# Nanobody recognition of a NifU domain protein

The target was a nitrogen-fixing NifU domain protein from Pseudomonadota, possibly represented here by a single domain.

Target sequence: MPGCELRADMFNEIIVKNFSDPAFASELDEATASIEIGNPVCGDRIRVQLDVTDGLIKRARYQAWGCATSLATGNVFCACIDGKPLSVVLDTSNDDIETMLGELEPSQHHCLEMLRALFQWLKQIHAPAK

The binder was a nanobody, numbered sequentially along its chain rather than by an antibody convention.

Starting sequence: QVQLVESGGGLVQAGGSLRLSCAVSGRTFEVYEMGWFRQAPGKEREFVAGIGWFLDKTYVADSAKGRFTISRDNAKNSVYLQMDSLKPEDTALYYCAASTFVWLGTPFTEEDAYYWGQGTQVTVSS

Co-folded model of the target and the binder:
């Protein structure tokens, strides 16, 4: 066996933690913003609901249907933004986003695409109606 | 609520061009994808073109590829359909539609569309 072999199907610690103990996996009643994103390659779906008041993300919650990495992705996203000012989370750099799920296998890269879409969505709600 | 208002339709000779506009107002942060559908008399409504409201994706139906171009201007909250090399079979009522669901990597479908405009007529004479 090669001495530098990485196991293709191993989940990294970030994915394992966020799949195993998904603190933000639930529905929100009366969310002020929501999105549902699907990936047609694997059929995975993530729905995120936010309670945003006066530029503060008071609560972020999600539901996911799909593989463990997709379920973990929703939790990582919500953990990143829950309880924070929207202006602060919008400062998240593309480099930071690309590392939030840890080292991903090629079969897991669709989850990074979903994560990028979720952060791009936050820009759409940055300046809510007066 | 999101409101969609189409404009730019009209009568044009075959081979001509038209540019349709769709102005978006209201709770625009609920809009994820925008697109155009059309319905000719006696036919079912069909997809023409779609564009991501905040994502970099565009799709054009096979019947319109190379002739129609979809674009957006987020500063003006508008989506445009540039229609070139028009044919009589392009005659239809053209609807702007908005989706509340994002399906990465594929065009949104009529079932994904949640908000609809009232339509603008395009008539192509031979």
């Amino acid at each position: 066996m090669p001495g530098c072999e990485l196991r293709a199907d191993m989940f990294n610690e970030i994915i394992v933690k966020n799949f195993s103990d998904p603190a933000f996996a639930s529905e929100l009643d009366e969310a002020t913003a929501s999105i549902e994103i699907g990936n047609p390659v694997c059929g995975d779906r993530i729905r995120v609901q936010l309670d945003v008041t006066d530029g503060l993300i008071k609560r972020a919650r999600y539901q996911a249907w799909g593989c463990a990495t997709s379920l973990a992705t929703g939790n990582v996203f919500c953990a990143c933004i829950d309880g924070k000012p929207l202006s602060v989370v919008l400062d998240t750099s593309n480099d930071d986003i690309e590392t939030m799920l840890g080292e991903l296998e090629p079969s897991q890269h669709h989850c990074l695409e979903m994560l990028r879409a979720l952060f791009q969505w936050l820009k759409q709600i940055h300046a809510p109606a007066k | 609520q999101v409101q969609l208002v189409e404009s730019g339709g009209g009568l044009v000779q075959a081979g001509g061009s038209l540019r349709l506009s769709c102005a978006v107002s209201g709770r625009t942060f609920e809009v994820y994808e925008m697109g155009w559908f059309r319905q000719a008399p006696g036919k079912e409504r069909e997809f023409v073109a779609g564009i991501g409201w905040f994502l970099d994706k565009t799709y054009v139906a096979d019947s319109a590829k190379g002739r129609f171009t979809i674009s957006r201007d987020n500063a003006k909250n508008s989506v445009y359909l540039q229609m070139d090399s028009l044919k009589p079979e392009d005659t239809a009522l053209y609807y702007c539609a908005a989706s509340t669901f994002v399906w990465l990597g594929t065009p949104f479908t009529e079932e994904d569309a949640y908000y609809w405009g009232q339509g603008t007529q395009v008539t192509v004479s031979s």

The site on the target comprised a strand from T32 to N39, the turn at P40 leading to G43 and R45, and a helical face from E113 to Q124. All structures and effects described here were computed, and none was measured. Each mutant was made from the current lead and compared with it.

## F101→V

F101→V, in CDR3, produced a large predicted gain. The phenylalanine had lain against target E36, I37, G38 and R45, whereas valine reached only E36 and R45. In CDR1, the hydrogen bond to the backbone of target S34 passed from Y32 to the backbones of F29 and V31, and V31 replaced Y32 against target I35. Removing a rigid ring may have let the loops settle more favorably along the strand. This mutant became the current lead.

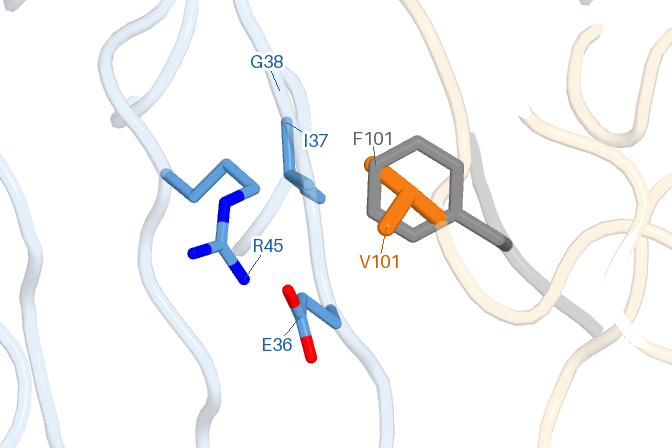
F101→V beside target E36, I37, G38 and R45, with the old side chain gray, the new one orange and target residues blue. Each close-up shows one of several predicted models, with close polar atoms joined by dashes; the description keeps to bonds found in a majority of the models.

## V101→R

V101→R was predicted to destabilize the complex greatly. Valine had touched target E36 and R45, a pair of opposite charges that could both attract and repel an arginine. The mutant yielded no reliable binding geometry, so contacts could not explain the loss. Valine was retained.

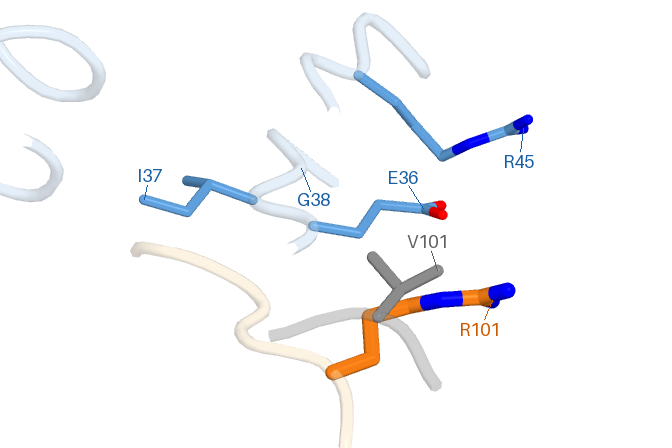
V101→R near target E36, I37, G38 and R45.

## Y32→N, G52→I, W53→L and T100→N

With Y32→N, G52→I, W53→L and T100→N, the modelled interface improved. In CDR1, Y32 had lacked a steady contact, but N32 hydrogen-bonded to target W121 and the S34 backbone and rested against I35, while F29 and V31 gave up their bonds to S34. In CDR3, N100 formed a backbone hydrogen bond with target E36, which threonine had only grazed.

In CDR2, L53 lost tryptophan's hydrogen bond to target Q124, F54 and L55 gained contacts with the helix, and position 52 stayed off the target. Small amides plausibly suited the strand's exposed polar groups, although no substitution was isolated. All four were carried forward.

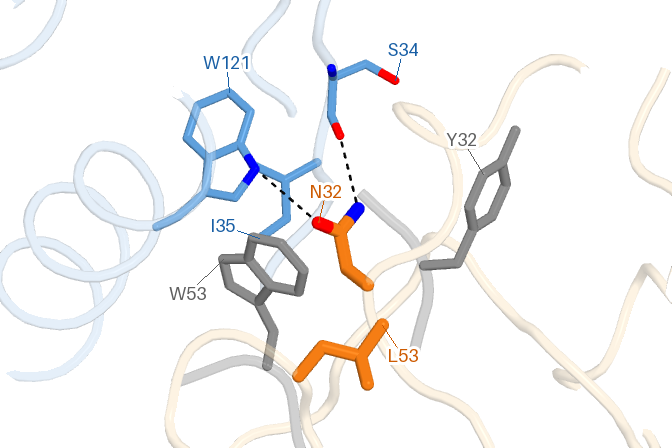
Y32→N and W53→L with target S34, I35 and W121, the old binder superimposed on the new pose.

## N100→V and V102→F

Predicted binding was reduced by N100→V and V102→F, both in CDR3. F102 preserved the backbone hydrogen bonds to target E36 and G38 and added contact with I37. However, V100 lost the backbone bond to E36, and binder L104 left target A117. The extra nonpolar contact apparently did not offset these losses, and neither substitution was kept.

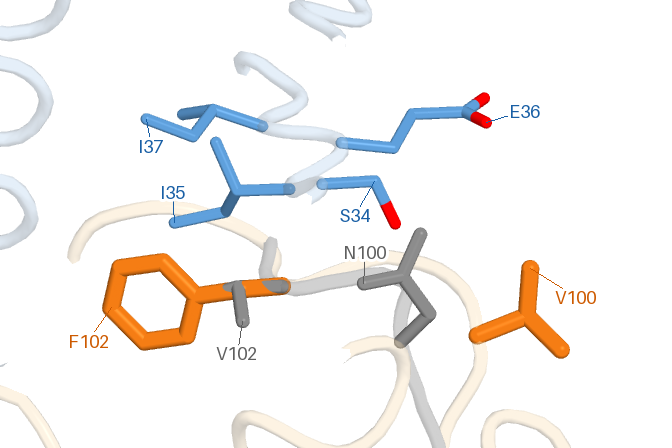
V102→F and N100→V along target S34, I35, E36 and I37.

## T28→I, N32→Y, N100→T and V101→F

The combination of T28→I, N32→Y, N100→T and V101→F, the last three being reversions, caused a large predicted loss. Y32 still bonded to the target S34 backbone but not to W121, and T100 lost the bond to E36. F101 spread over the strand again, while binder F29 left target T32 and A33, and L104 left I37. Position 28 made no steady contact. Broader aromatic coverage seemed a poor exchange for hydrogen bonds, and the mutant was discarded.

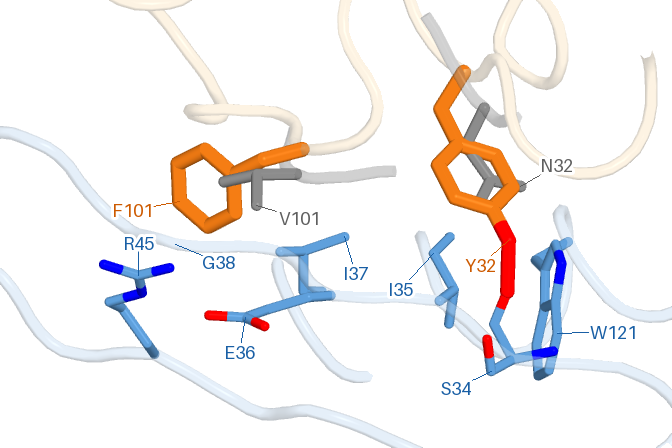
N32→Y and V101→F with target S34 to G38, R45 and W121.

## F54→Y and L104→E

Predicted affinity fell with F54→Y in CDR2 and L104→E in CDR3. Tyrosine kept the ring's contacts with target I35, A117, Q120, W121 and Q124. Leucine had nestled against target I37, M114 and A117 and made a backbone hydrogen bond with G38, but glutamate merely skimmed the surface. A carboxylate facing this nonpolar patch was the likelier cause. The current lead stood.

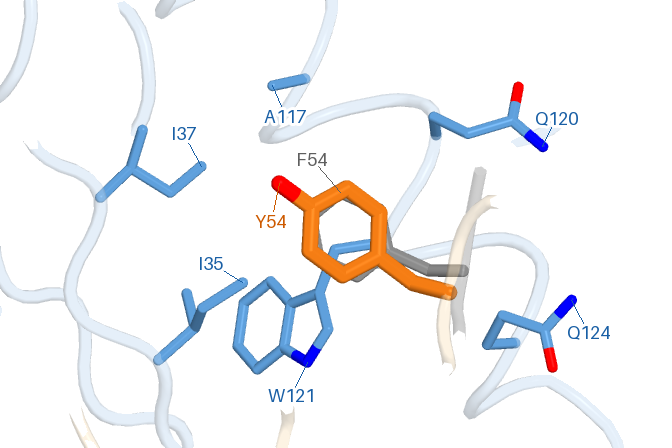
F54→Y among target I35, I37, A117, Q120, W121 and Q124.

## F108→L

F108→L left predicted binding essentially unchanged. Neither side chain at this CDR3 position touched the target steadily. Binder N100 gained a hydrogen bond to the target S34 backbone without evident benefit, and the substitution was not adopted.

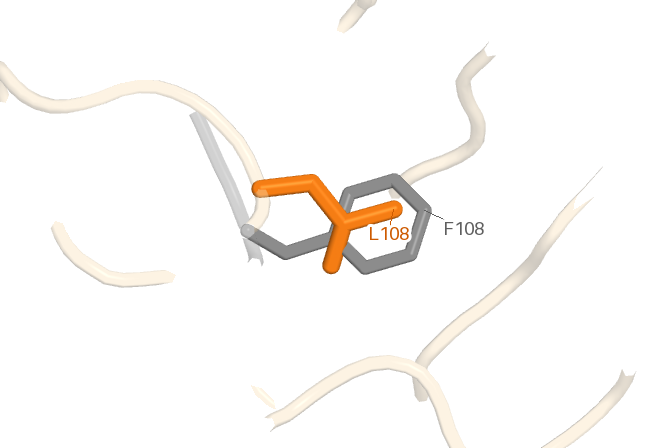
F108→L, with no target residue close enough to be drawn.

## L104→P

The modelled interface deteriorated sharply with L104→P. Proline retained contact with target I37 but lost M114, A117 and the backbone hydrogen bond to G38. Its short ring and lack of an amide hydrogen probably compromised both the reach toward the helix and the pairing with the strand. Leucine stayed.

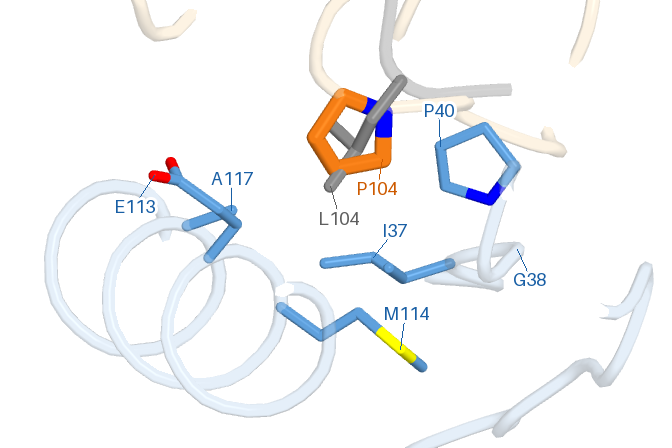
L104→P beside target I37, G38, P40, E113, M114 and A117.

## F54→M, N100→H, V102→H and W103→Y

Together, F54→M, N100→H, V102→H and W103→Y were predicted to destabilize the complex severely. M54 gained target I37 but lost Q120 and Q124, H100 lost the bond to E36, and Y103 no longer reached G43. H102 maintained both backbone bonds. Binder N32 also lost its bond to target W121, and L104 left I37. The damage was too dispersed to assign to one substitution, and none was kept.

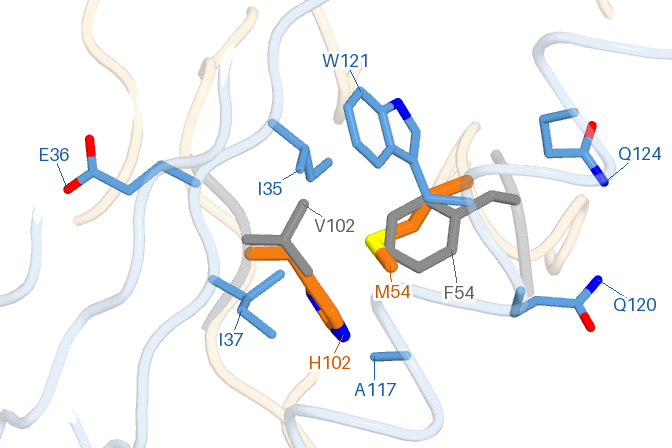
F54→M and V102→H with target I35 to I37, A117, Q120, W121 and Q124.

## K57→S, N100→T, V101→F and Y114→D

A predicted loss followed K57→S, N100→T, V101→F and Y114→D. Binder positions 57 and 114 had no steady target contact before or after. T100 again forfeited the bond to target E36, and F101 again extended to I37, G38 and R45. The decline was milder than when these reversions accompanied N32→Y, hinting at a contribution from N32, though other substitutions also differed. The current lead was retained.

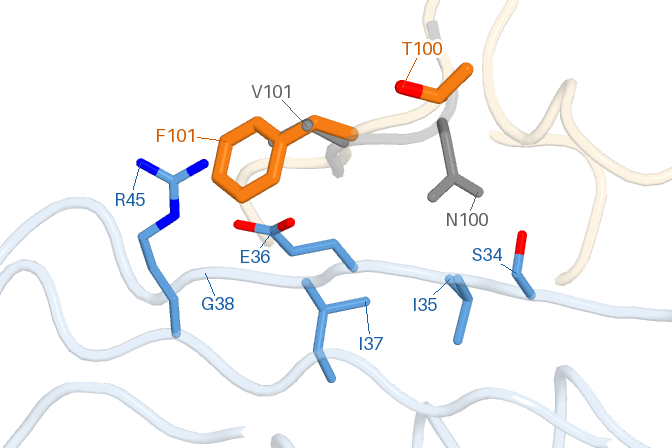
V101→F and N100→T beside target S34 to G38 and R45.

## D56→P and V101→R

Predicted affinity rose with D56→P and V101→R. Where valine had simply touched target E36, arginine formed a salt bridge with it, despite the nearby positive charge of R45. Binder N100 added hydrogen bonds to the side chain and backbone of target S34, and N32 added one to Q124. Position 56, in CDR2, made no steady contact as either residue.

The same arginine had earlier brought a large predicted loss. Its effect therefore appeared to depend on context, perhaps the two asparagines acquired since or the accompanying proline. This mutant became the current lead.

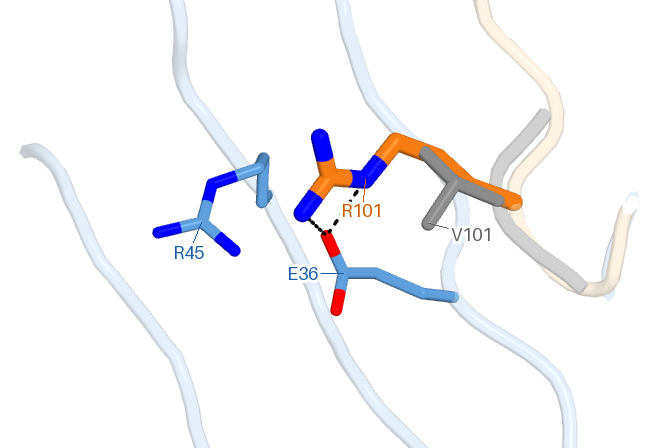
V101→R beside target E36 and R45.

## F29→Y and L104→F

F29→Y and L104→F greatly reduced predicted binding. Y29, in CDR1, still lay against target T32 and A33. F104 kept leucine's contacts with target I37, E113, M114 and A117 and its backbone bond to G38. These unchanged partners did not explain the result, although the larger side chains may have fitted less well. Both were rejected.

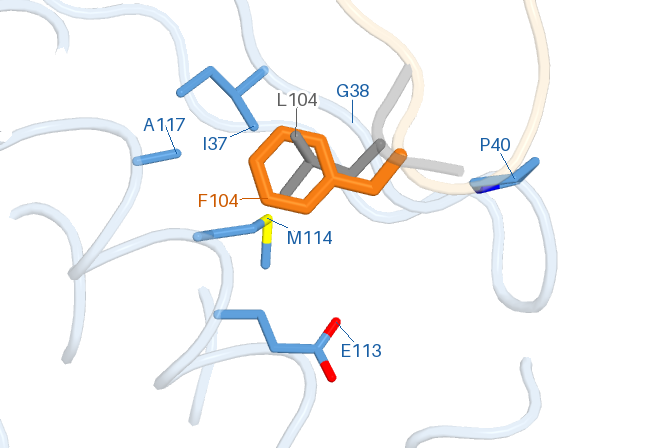
L104→F among target I37, G38, P40, E113, M114 and A117.

## L55→E and R101→Q

The modelled interface deteriorated with L55→E and R101→Q. In CDR2, E55 only brushed target Q120, against which leucine had rested. Q101 escaped the repulsion from target R45 but exchanged the salt bridge with E36 for a hydrogen bond, and binder N32 lost its bond to Q124. The weaker pairing and the lost helix contacts may both have mattered. The current lead remained.

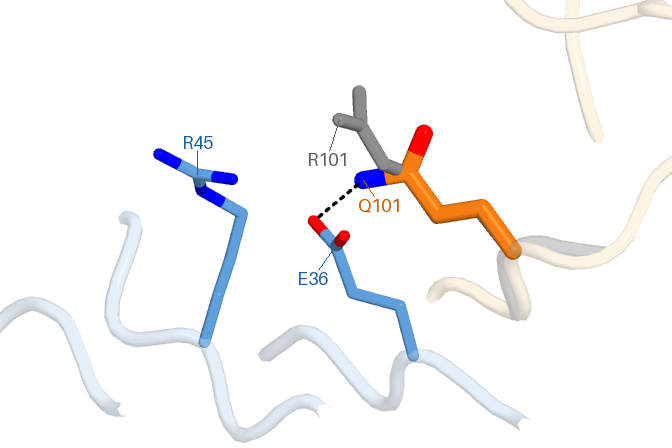
R101→Q beside target E36 and R45.

## N100→R and R101→F

N100→R with R101→F gave a large predicted loss. R100 surrendered the hydrogen bonds to target S34 and E36 and brought its charge near target R47, a probable repulsion. F101 covered more of the strand but could form no salt bridge. Contacts of binder N32 and L104 also thinned, and the mutant was set aside.

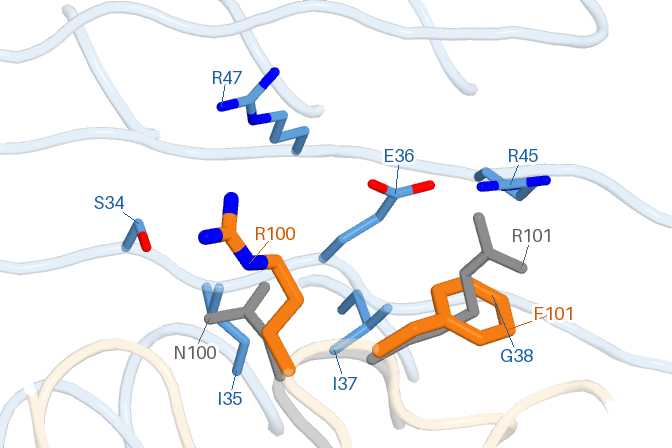
R101→F and N100→R with target S34 to G38, R45 and R47.

## F54→W and N100→D

Predicted affinity fell steeply with F54→W and N100→D. Tryptophan kept all of phenylalanine's partners and added target I37. Aspartate preserved the backbone bond to target E36 but lost S34 and I35, while binder N32 lost Q124. Unlike asparagine, a charged aspartate side chain cannot donate hydrogen bonds, which may explain the release of S34, though crowding by tryptophan could also have contributed. Neither was adopted.

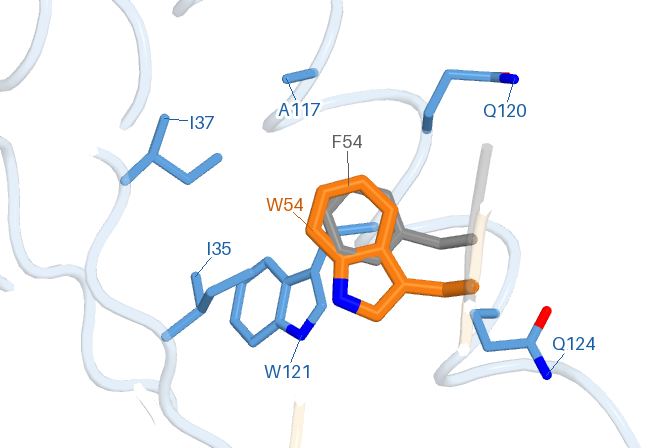
F54→W among target I35, I37, A117, Q120, W121 and Q124.

## What the target wants from a binder

The best design was the lead established by D56→P and V101→R. It carried Y32→N, G52→I, W53→L, D56→P, T100→N and F101→R, and had a confidently modelled interface and a large predicted gain over the start.

Final sequence: QVQLVESGGGLVQAGGSLRLSCAVSGRTFEVNEMGWFRQAPGKEREFVAGIILFLPKTYVADSAKGRFTISRDNAKNSVYLQMDSLKPEDTALYYCAASNRVWLGTPFTEEDAYYWGQGTQVTVSS

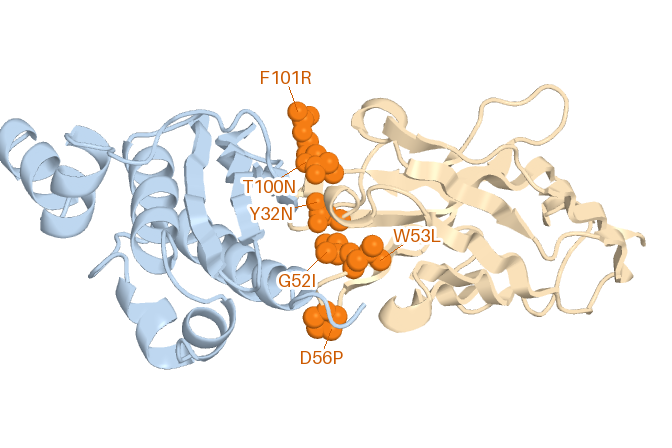
The final complex, with the target pale blue, the binder pale orange and side chains that differ from the start as orange spheres.

The predictions favored a CDR3 paired with the target strand through the backbones of binder residues 100, 102 and 104, with W103 covering the turn around target P40. Small neutral amides were preferred at binder positions 32 and 100, both bonding to target S34, with N32 also reaching W121 and Q124. Binder position 101 favored valine over phenylalanine, and accepted arginine opposite target E36 only in the later background.

Against the helix, the predictions favored binder F54, L55 and L104. They argued against proline at 104 and, on evidence from combined substitutions, against acidic residues at 55 or 104, a ring at 104, and replacing F54 or N100. Well-placed hydrogen bonds and moderately sized nonpolar groups appeared to count for more than added bulk.